The target is an ASCH domain-containing protein from an Acidobacteriota bacterium.

Target sequence: MKALSIKQPWAHLVIHGLEGKYKTIETRVWQTRYRGDLLIVSSRSPVSRPWLPGPDAGDMEFGKAIGIVELADCREMIRRDETAAMCSVYPDAWSWVFENPRAIEPFEVTGRLRLYEVDYEIDQQLTANS

Starting nanobody, numbered sequentially along the chain: QVQLVESGGGLVQAGGSLRLSCAASGRAGSLQTMGWFRQAPGKEREFVAAIRIFLEITYYADSVKGRFTISRDNAKNTVYLQMNSLKPEDTAVYYCAAVDDLLRPTPPENYDYWGQGTQVTVSS

Folding the sequences together gives this model.
């Protein structure tokens, strides 16, 4: 399965959202013609500060595959994308449009740059988005 | 490279209202969280309210819930604090703060950018 690494907390917002609000667009300065299922891998980073408020925020996973999206589109970023992308438009930005986020049982993945392949069987590890 | 400028402070009688504004300038397009803190003389700076810029999720200290409302304008670089039913204990210097991340909004150490503050004085 093709995979994309995303830094936390953004990977969590792509798969789980926060209070029913999802990050449905990821931005990059590069594009792809690929469409279909995309494994979301949380980047490994030092945990130096507390994330997200409240007792129900849960622990974020780092350095793991955490969920799957459908990569539905990849287009030049426009201002209408800003809310879904959780950032302002910037030069050479491409909007990677995600649909159908679904959590999986997290497993360790050594992240790579850009799109890469991860050996994963979808039917054995899916959990329902609650 | 982000500058924050507060305005709207002043003197008001108890039960009155004020609206604070915080304008962000410079490279403010990556800001994720803006908030308000306050500091009375001889006290520590305390959390008042915050907003996640793009998520539009709001947070309030228990002492201000139901009286204060944080909001932003459509330009997303200005936030407001509407302060209603003001009490003498709301008297403080109010500081705008911002950060380009989704860290917990209540600790002041989680904010990288700060305004110079605006005085709010509530008289009996």
């Amino acid at each position: 399965m093709k995979a994309l690494s995303i830094k936390q907390p953004w990977a969590h917002l792509v798969i789980h959202g926060l209070e029913g609000k999802y990050k449905t667009i990821e931005t990059r300065v590069w594009q792809t013609r690929y469409r279909g299922d995309l494994l979301i891998v949380s980047s490994r980073s030092p945990v130096s500060r507390p994330w997200l408020p409240g007792p129900d925020a849960g622990d974020m996973e780092f350095g793991k595959a955490i969920g799957i999206v459908e990569l539905a589109d990849c287009r030049e970023m426009i201002r209408r994308d800003e809310t879904a992308a959780m950032c302002s438009v910037y030069p050479d930005a491409w909007s990677w449009v995600f649909e159908n986020p679904r959590a999986i049982e997290p497993f360790e993945v050594t992240g790579r740059l850009r799109l890469y392949e991860v050996d994963y069987e979808i039917d054995q590890q899916l959990t329902a988005n609650s | 490279q982000v500058q924050l400028v507060e305005s709207g402070g002043g003197l008001v009688q108890a039960g009155g209202s004020l609206r604070l504004s915080c304008a962000a300038s410079g490279r403010a397009g990556s800001l994720q969280t803006m908030g308000w803190f306050r500091q009375a003389p001889g006290k520590e700076r305390e959390f008042v309210a915050a907003i996640r810029i793009f998520l539009e999720i709001t947070y309030y200290a228990d002492s201000v819930k139901g009286r204060f409302t944080i909001s932003r304008d459509n330009a997303k670089n200005t936030v407001y604090l509407q302060m209603n039913s003001l009490k003498p204990e709301d008297t403080a210097v109010y500081y705008c703060a911002a950060v380009d991340d989704l860290l917990r909004p209540t600790p002041p150490e989680n904010y990288d950018y700060w305004g110079q503050g605006t005085q709010v004085t509530v008289s009996s």

All structures here were computed, and every change in binding is a prediction rather than a measurement.

The first design changed phenylalanine 54 to tyrosine in the binder's CDR2, and predicted binding appeared enhanced. The ring still lay against the target's Glu82, Met86 and Cys87, while the side chain now carried a hydroxyl, and a hydrogen bond formed to the backbone of Ser88. Adding a polar contact without sacrificing packing plausibly explained the gain. This design became the current lead.

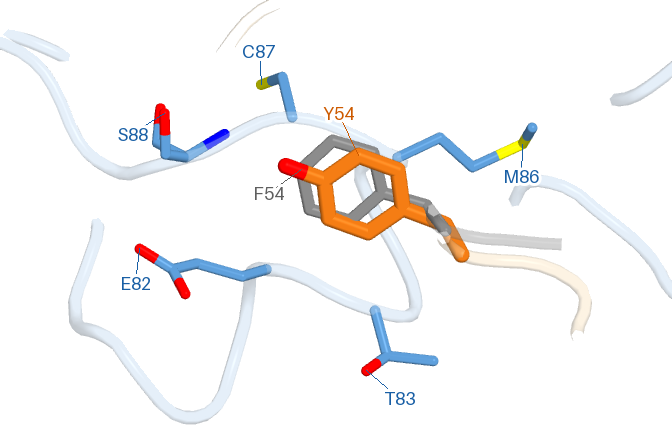
Phenylalanine 54 to tyrosine near the target's Glu82, Met86, Cys87 and Ser88, with the old side chain gray, the new one orange and target residues blue. Dashes in these pictures mark polar contacts in a single prediction; some don't hold up in repeat predictions, and the text doesn't count them.

Changing glycine 29 to serine, in CDR1, probably left modeled binding just as tight. Glycine had made a backbone hydrogen bond to the target's Ser88, whereas serine only grazed that residue. The bond seemed dispensable, and the current lead stayed.

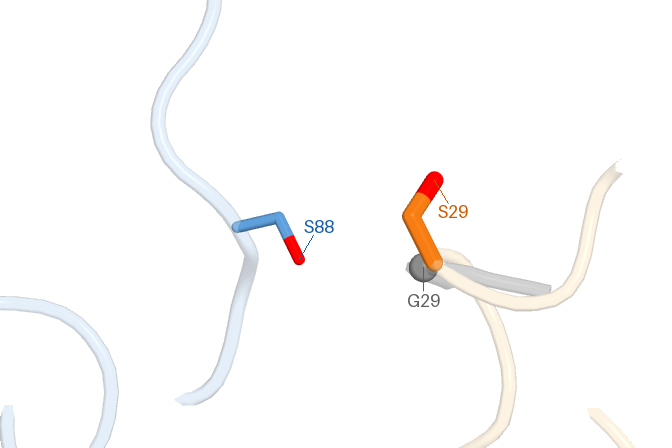
Glycine 29 to serine beside the target's Ser88.

The next design combined arginine 52 to tyrosine in CDR2 with aspartate 101 to tryptophan, leucine 103 to tryptophan and asparagine 110 to histidine in CDR3. Together they seemed to enhance predicted affinity. Arg52 had lacked a steady partner, but tyrosine reached the target's Leu18 and Pro53. Asp101 had only brushed the target's Pro9 and Val47, whereas tryptophan lay against Pro9, Arg49 and Trp51 and hydrogen-bonded to the backbone of Pro50. Trp103 kept leucine's contact with the target's Arg49 and added Pro50, while position 110 lost its faint contacts.

Elsewhere, the binder's Asp100 gained a salt bridge to the target's Arg49, Tyr54 lost its hydrogen bond, and Leu102 left the target's Leu13. Broad rings suit proline-rich surfaces, which may explain the improvement, though no single mutation could be credited. All four were carried into the current lead.

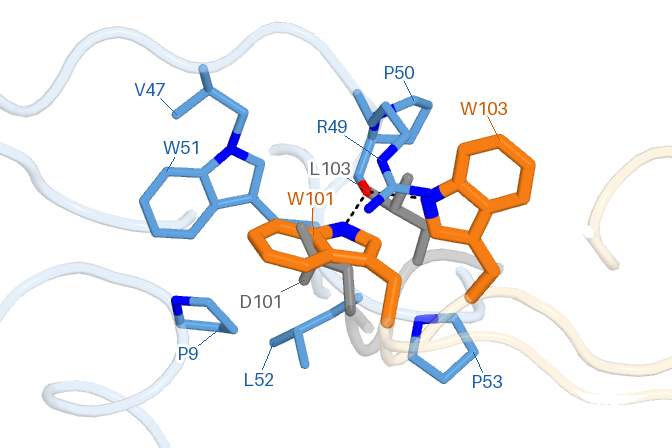
Leucine 103 to tryptophan and aspartate 101 to tryptophan near the target's Pro9, Arg49, Pro50 and Trp51.

Arginine 104 to lysine, in CDR3, was modeled next, and it appeared to leave binding unaffected. Both long, positive side chains rested on the target's Pro53, suggesting that arginine's particular head group mattered little. Arginine was retained.

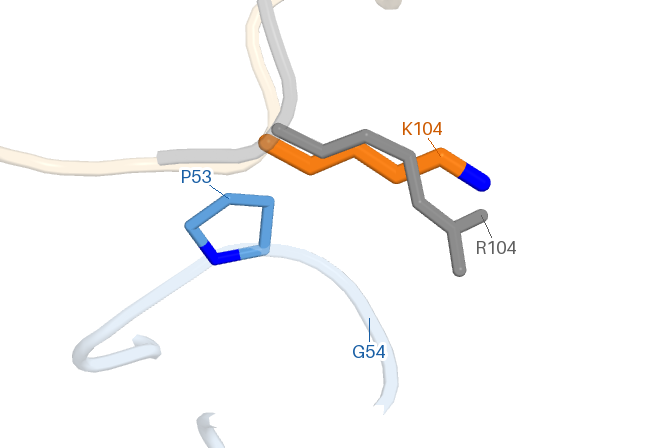
Arginine 104 to lysine beside the target's Pro53 and Gly54.

All told, the design with glycine 29 to aspartate, tyrosine 54 to arginine, leucine 55 to phenylalanine and tyrosine 59 to phenylalanine was predicted to bind far more weakly. It could not be placed reliably, so only the old contacts offered clues. It removed the ring facing the target's Met86 and the hydroxyl through which the binder's Tyr59 bonded to the target's Glu19. It also replaced Leu55, which had nestled against the target's Leu18, Lys21 and Met86. Blame could not be apportioned, and the design was dropped.

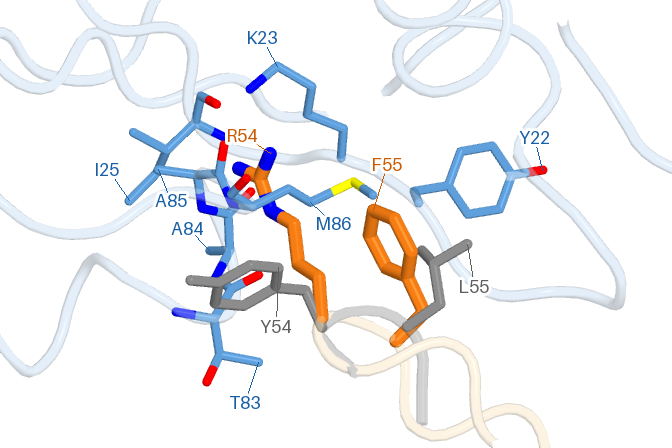
Leucine 55 to phenylalanine and tyrosine 54 to arginine, laid onto the earlier design's pose near the target's Tyr22, Thr83 and Met86.

In the presence of tyrosine 52 to aspartate, leucine 55 to tyrosine, tyrosine 59 to histidine and arginine 104 to lysine, predicted binding appeared greatly diminished. No trustworthy arrangement emerged. Lysine had been tolerated alone, so suspicion fell on the CDR2 mutations, which altered residues touching the target's Leu18 and Glu19. An aspartate would be a poor partner for either a greasy leucine or another acid. The current lead stood.

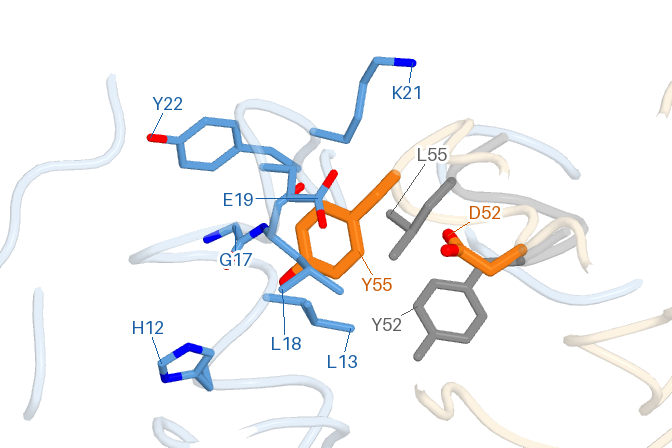
Leucine 55 to tyrosine and tyrosine 52 to aspartate, laid onto the earlier design's pose near the target's Leu13, Leu18, Glu19 and Lys21.

On its own, leucine 55 to phenylalanine probably left the binder holding the target just as tightly in the model. The ring preserved leucine's packing and its backbone hydrogen bond to the target's Lys21, and also reached Leu13 and Tyr22. However, the binder's Ile57 lost the target's Lys21, and Leu102 lost the target's Trp10, so gains and losses may have canceled. Leucine stayed, though this mutation alone evidently did not account for the earlier collapse.

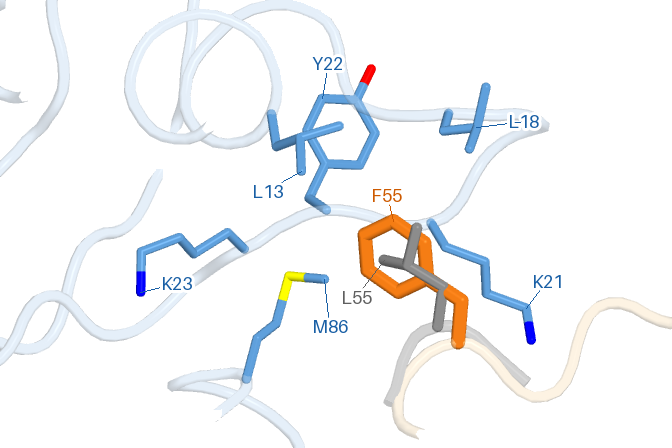
Leucine 55 to phenylalanine among the target's Leu13, Leu18, Lys21, Tyr22 and Met86.

Tryptophan 103 to tyrosine seemed to leave predicted affinity intact. The smaller ring covered the same target residues, Arg49 and Pro50, and added a hydrogen bond to Arg49. An exposed hydrogen bond competes with water, which could be why it brought no clear benefit. Tryptophan remained.

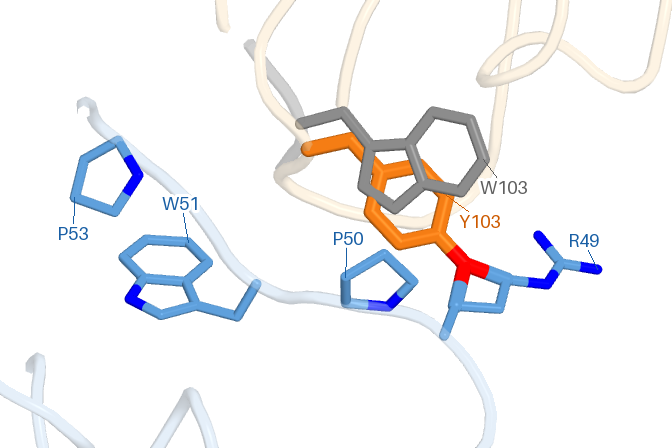
Tryptophan 103 to tyrosine beside the target's Arg49 and Pro50.

The following design modeled tyrosine 52 to arginine, tyrosine 54 to phenylalanine, tryptophan 101 to glutamate and tryptophan 103 to leucine, which together appeared to impair binding. Arg52 gave up the target's Leu18 and Pro53, and Leu103 gave up Pro50, while Phe54 kept the same neighbors. Glu101 formed a salt bridge with the target's Arg49 but lost Pro9, Pro50 and Trp51, and the binder's Asp100 lost its own bridge. Trading one ion pair for another apparently could not offset the other losses, and the design was set aside.

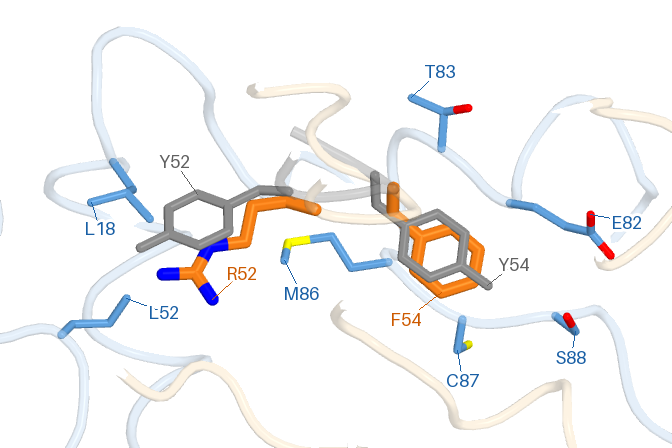
Tyrosine 54 to phenylalanine and tyrosine 52 to arginine near the target's Leu18, Glu82, Met86 and Cys87.

All told, the design carrying tyrosine 54 to aspartate, tyrosine 59 to valine, valine 99 to isoleucine and leucine 102 to valine was expected to bind far more weakly. Its position on the target was uncertain. Val99 had made little contact, but the other mutations put an acid where a ring had met the target's Glu82, removed the side chain bonded to Glu19, and shortened the one touching Trp10 and Leu52. Any of these could have contributed, and none was kept.

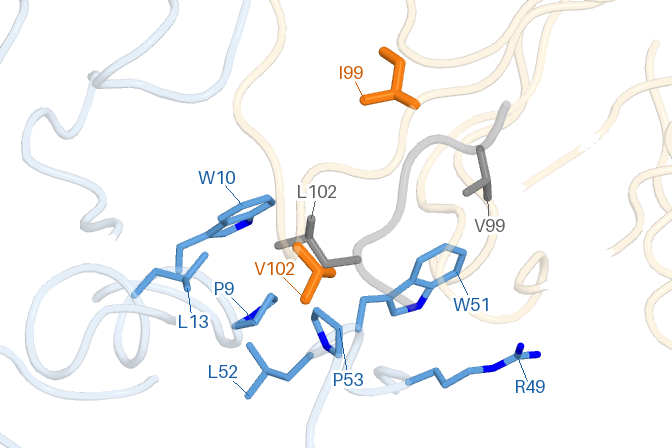
Leucine 102 to valine and valine 99 to isoleucine near the target's Trp10, Arg49 and Leu52.

With glycine 29 changed to alanine, modeled binding appeared unaffected. Both residues merely skimmed the target's Ser88, and the binder's Leu102 slipped off the target's Leu52 without evident cost. As with serine, a small side chain here seemed to offer nothing, so glycine stayed.

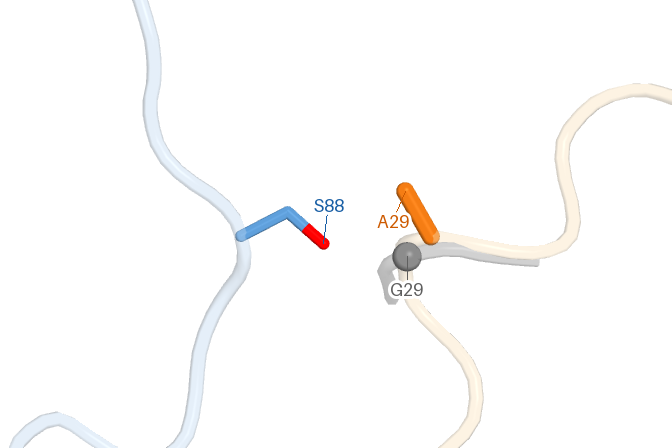
Glycine 29 to alanine beside the target's Ser88.

Combining tyrosine 54 to glutamate, glutamate 56 to lysine, aspartate 100 to asparagine and tryptophan 103 to glutamine probably left the binder much less tightly bound, according to the prediction. No dependable complex was found. The mutations removed two contacting rings and the charge paired with the target's Arg49. They might also have set like charges together, the binder's Glu54 near the target's Glu82 and Lys56 near the target's Lys21. The current lead was unchanged.

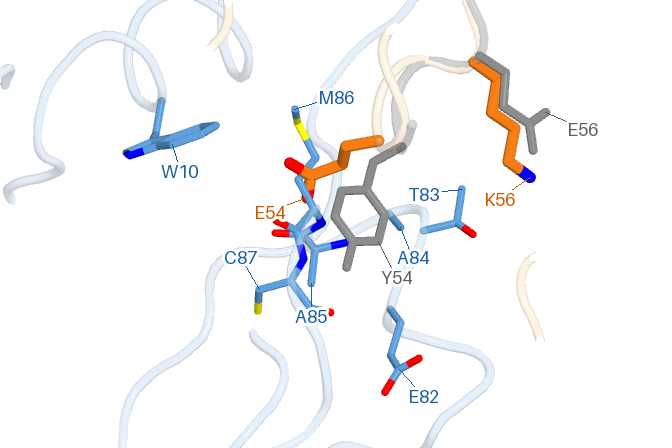
Tyrosine 54 to glutamate and glutamate 56 to lysine, laid onto the earlier design's pose near the target's Glu82, Met86 and Cys87.

Aspartate 100 to glutamine, in CDR3, seemed to leave computed affinity intact. The salt bridge to the target's Arg49 vanished, and glutamine found no steady partner. The binder's Tyr54 regained its hydrogen bond to the target's Ser88, Trp101 exchanged the target's Pro9 for Ser48, and Ile57 lost the target's Lys21. The bridge therefore looked expendable, but glutamine was not adopted.

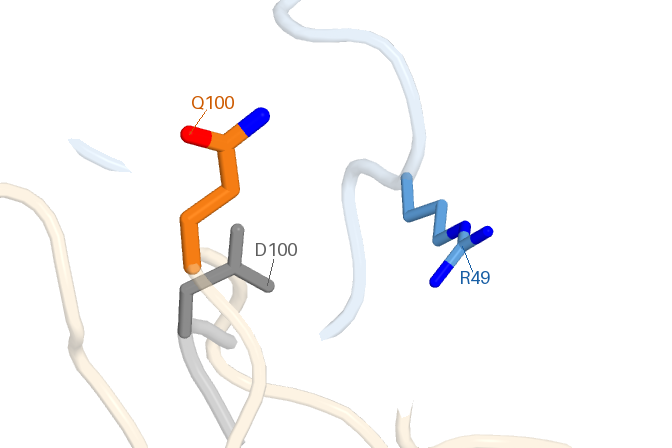
Aspartate 100 to glutamine beside the target's Arg49.

Tyrosine 52 to alanine, aspartate 100 to glutamine, leucine 102 to phenylalanine and tryptophan 103 to glutamine were then modeled together, and they appeared to impair binding severely. The binder shifted. Phe102 reached the target's Pro9, Trp10 and Leu13, and a few contacts formed elsewhere. But Ala52 lost the target's Leu18 and Pro53, Gln103 lost Pro50, and Trp101 came away from Pro9 and Arg49. Since Gln100 had been harmless alone, the lost aromatic packing was a plausible cause. The design was discarded.

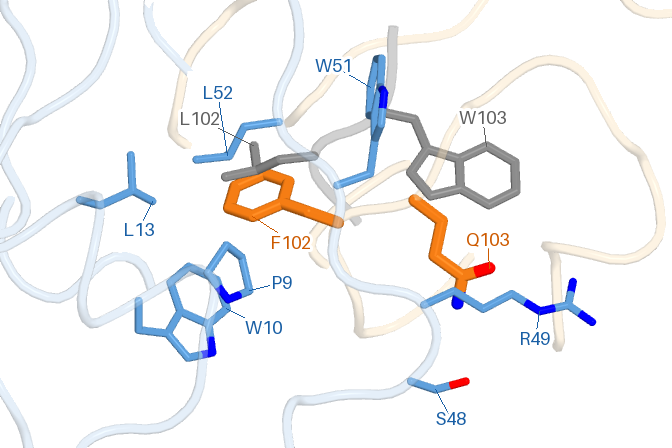
Leucine 102 to phenylalanine and tryptophan 103 to glutamine near the target's Pro9, Trp10, Leu13 and Arg49.

The design with only tyrosine 54 to phenylalanine was predicted to bind the target more weakly. Both rings touched the target's Glu82, Met86 and Cys87, and the current lead lacked the hydrogen bond to Ser88, so the contacts did not explain the loss. Still, tyrosine had now beaten phenylalanine in two backgrounds, and it stayed.

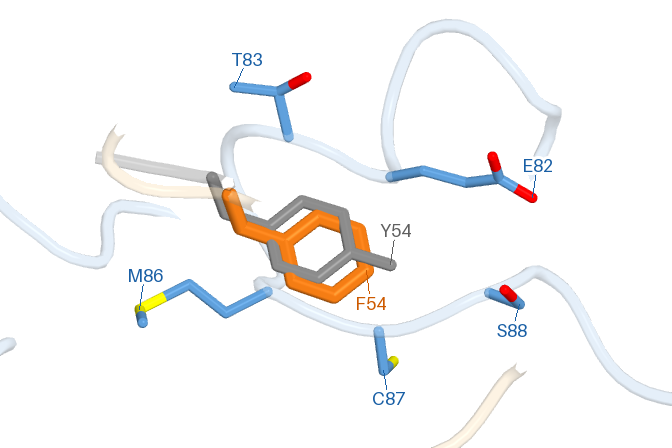
Tyrosine 54 to phenylalanine beside the target's Glu82, Met86, Cys87 and Ser88.

In the presence of tyrosine 54 to aspartate, isoleucine 57 to glutamine, leucine 102 to alanine and aspartate 112 to threonine, modeled binding appeared sharply diminished. The binder had no convincing placement. Besides losing the ring at 54, it gave up nonpolar side chains that had touched the target's Leu18 and Trp10, and a salt bridge from Asp112 to the target's Arg49. The causes could not be separated, and the current lead remained.

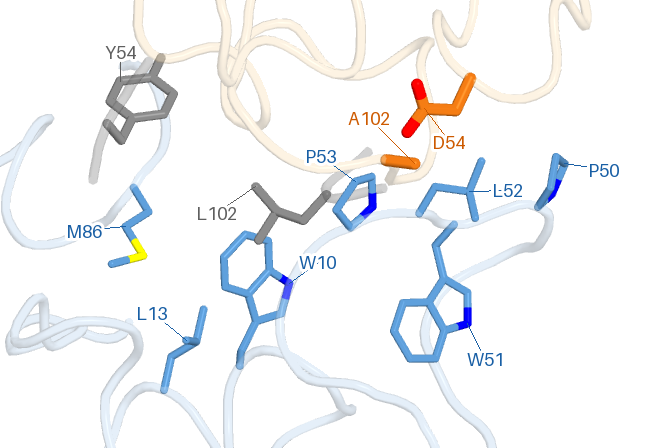
Leucine 102 to alanine and tyrosine 54 to aspartate near the target's Trp10, Leu52 and Met86.

Changing aspartate 100 to tryptophan probably left the binder gripping the target more tightly in the model. In place of the salt bridge to the target's Arg49, the indole spread across Pro9, Trp10, Val47, Pro50 and Trp51. The binder shifted, bringing its Trp101 off the target's Arg49 and onto Leu13 and Leu18, and its Tyr59 against Glu19. Its Tyr52 lost the target's Pro53, and Leu102 lost Trp10. Because glutamine had removed the same charge without benefit, the gain likely came from covering this nonpolar patch and the accompanying rearrangement. This design became the current lead.

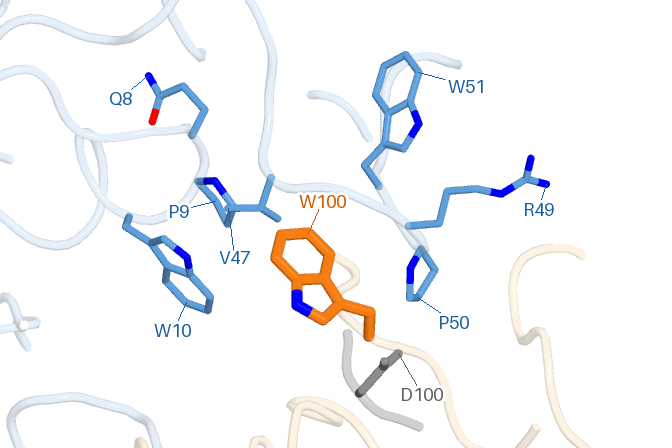
Aspartate 100 to tryptophan among the target's Pro9, Trp10, Val47, Pro50 and Trp51.

Arginine 104 to asparagine seemed to leave predicted affinity unchanged. Arginine had by now moved against the target's Asp56, a contact asparagine did not maintain, while the binder's His110 picked up the target's Pro53. As with lysine, the position looked forgiving, and arginine was kept.

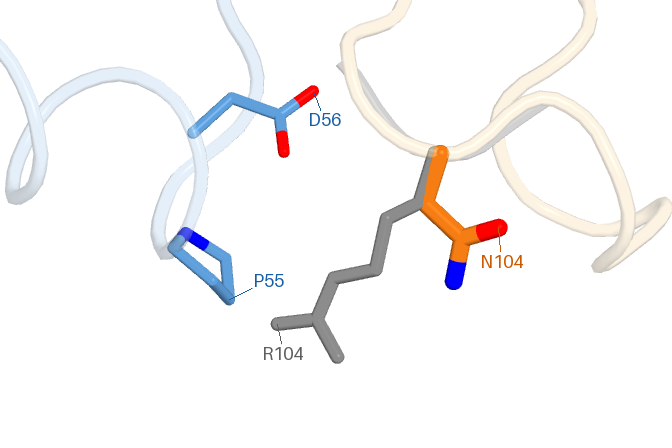
Arginine 104 to asparagine beside the target's Pro55 and Asp56.

The best design overall was thus the one that introduced Trp100, and it also carried Tyr52, Tyr54, Trp101, Trp103 and His110. It was predicted to bind far better than the starting nanobody, with a confidently modeled interface.

Final sequence: QVQLVESGGGLVQAGGSLRLSCAASGRAGSLQTMGWFRQAPGKEREFVAAIYIYLEITYYADSVKGRFTISRDNAKNTVYLQMNSLKPEDTAVYYCAAVWWLWRPTPPEHYDYWGQGTQVTVSS

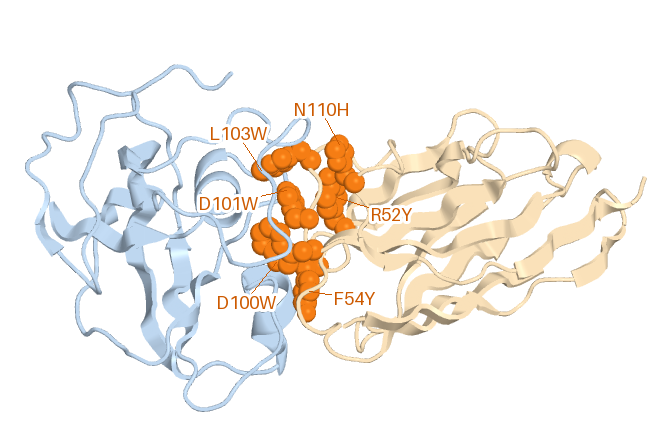
The final complex, with the target pale blue, the binder pale orange and side chains that differ from the start shown as orange spheres.

Above all, the predictions favored large aromatic side chains over the target's nonpolar surface, where the helical Pro9, Trp10 and Leu13 met neighboring loops. In CDR3, Trp100 covered the target's Pro9, Trp10, Val47, Pro50 and Trp51, and Trp101 lay on Pro9, Leu13 and Leu18. Trp103 ended up against those three plus His12, Ala57 and Met60, although tyrosine had served equally well there before the shift.

In CDR2, the predictions preferred tyrosine at 54, against the target's Glu82, Met86 and Cys87, and accepted leucine or phenylalanine at 55. The binder's Tyr52, Leu55 and Ile57 gathered around the target's Leu18. Hydrogen bonds ran from Tyr59 to the target's Glu19, from the backbone of Leu55 to Lys21, and from Gln32 in CDR1, which also touched the target's Trp10, to the backbone of Met86. Binder positions 29 and 104 tolerated the single mutations tried, and the salt bridge at 100 was not worth preserving.

The predictions argued against charge at binder position 54, and against replacing the rings at 52, 59, 101 and 103 with small, charged or nonaromatic side chains. Those warnings came from designs with several mutations at once, so they were less certain than the individually tested preferences for tyrosine at 54 and tryptophan at 100.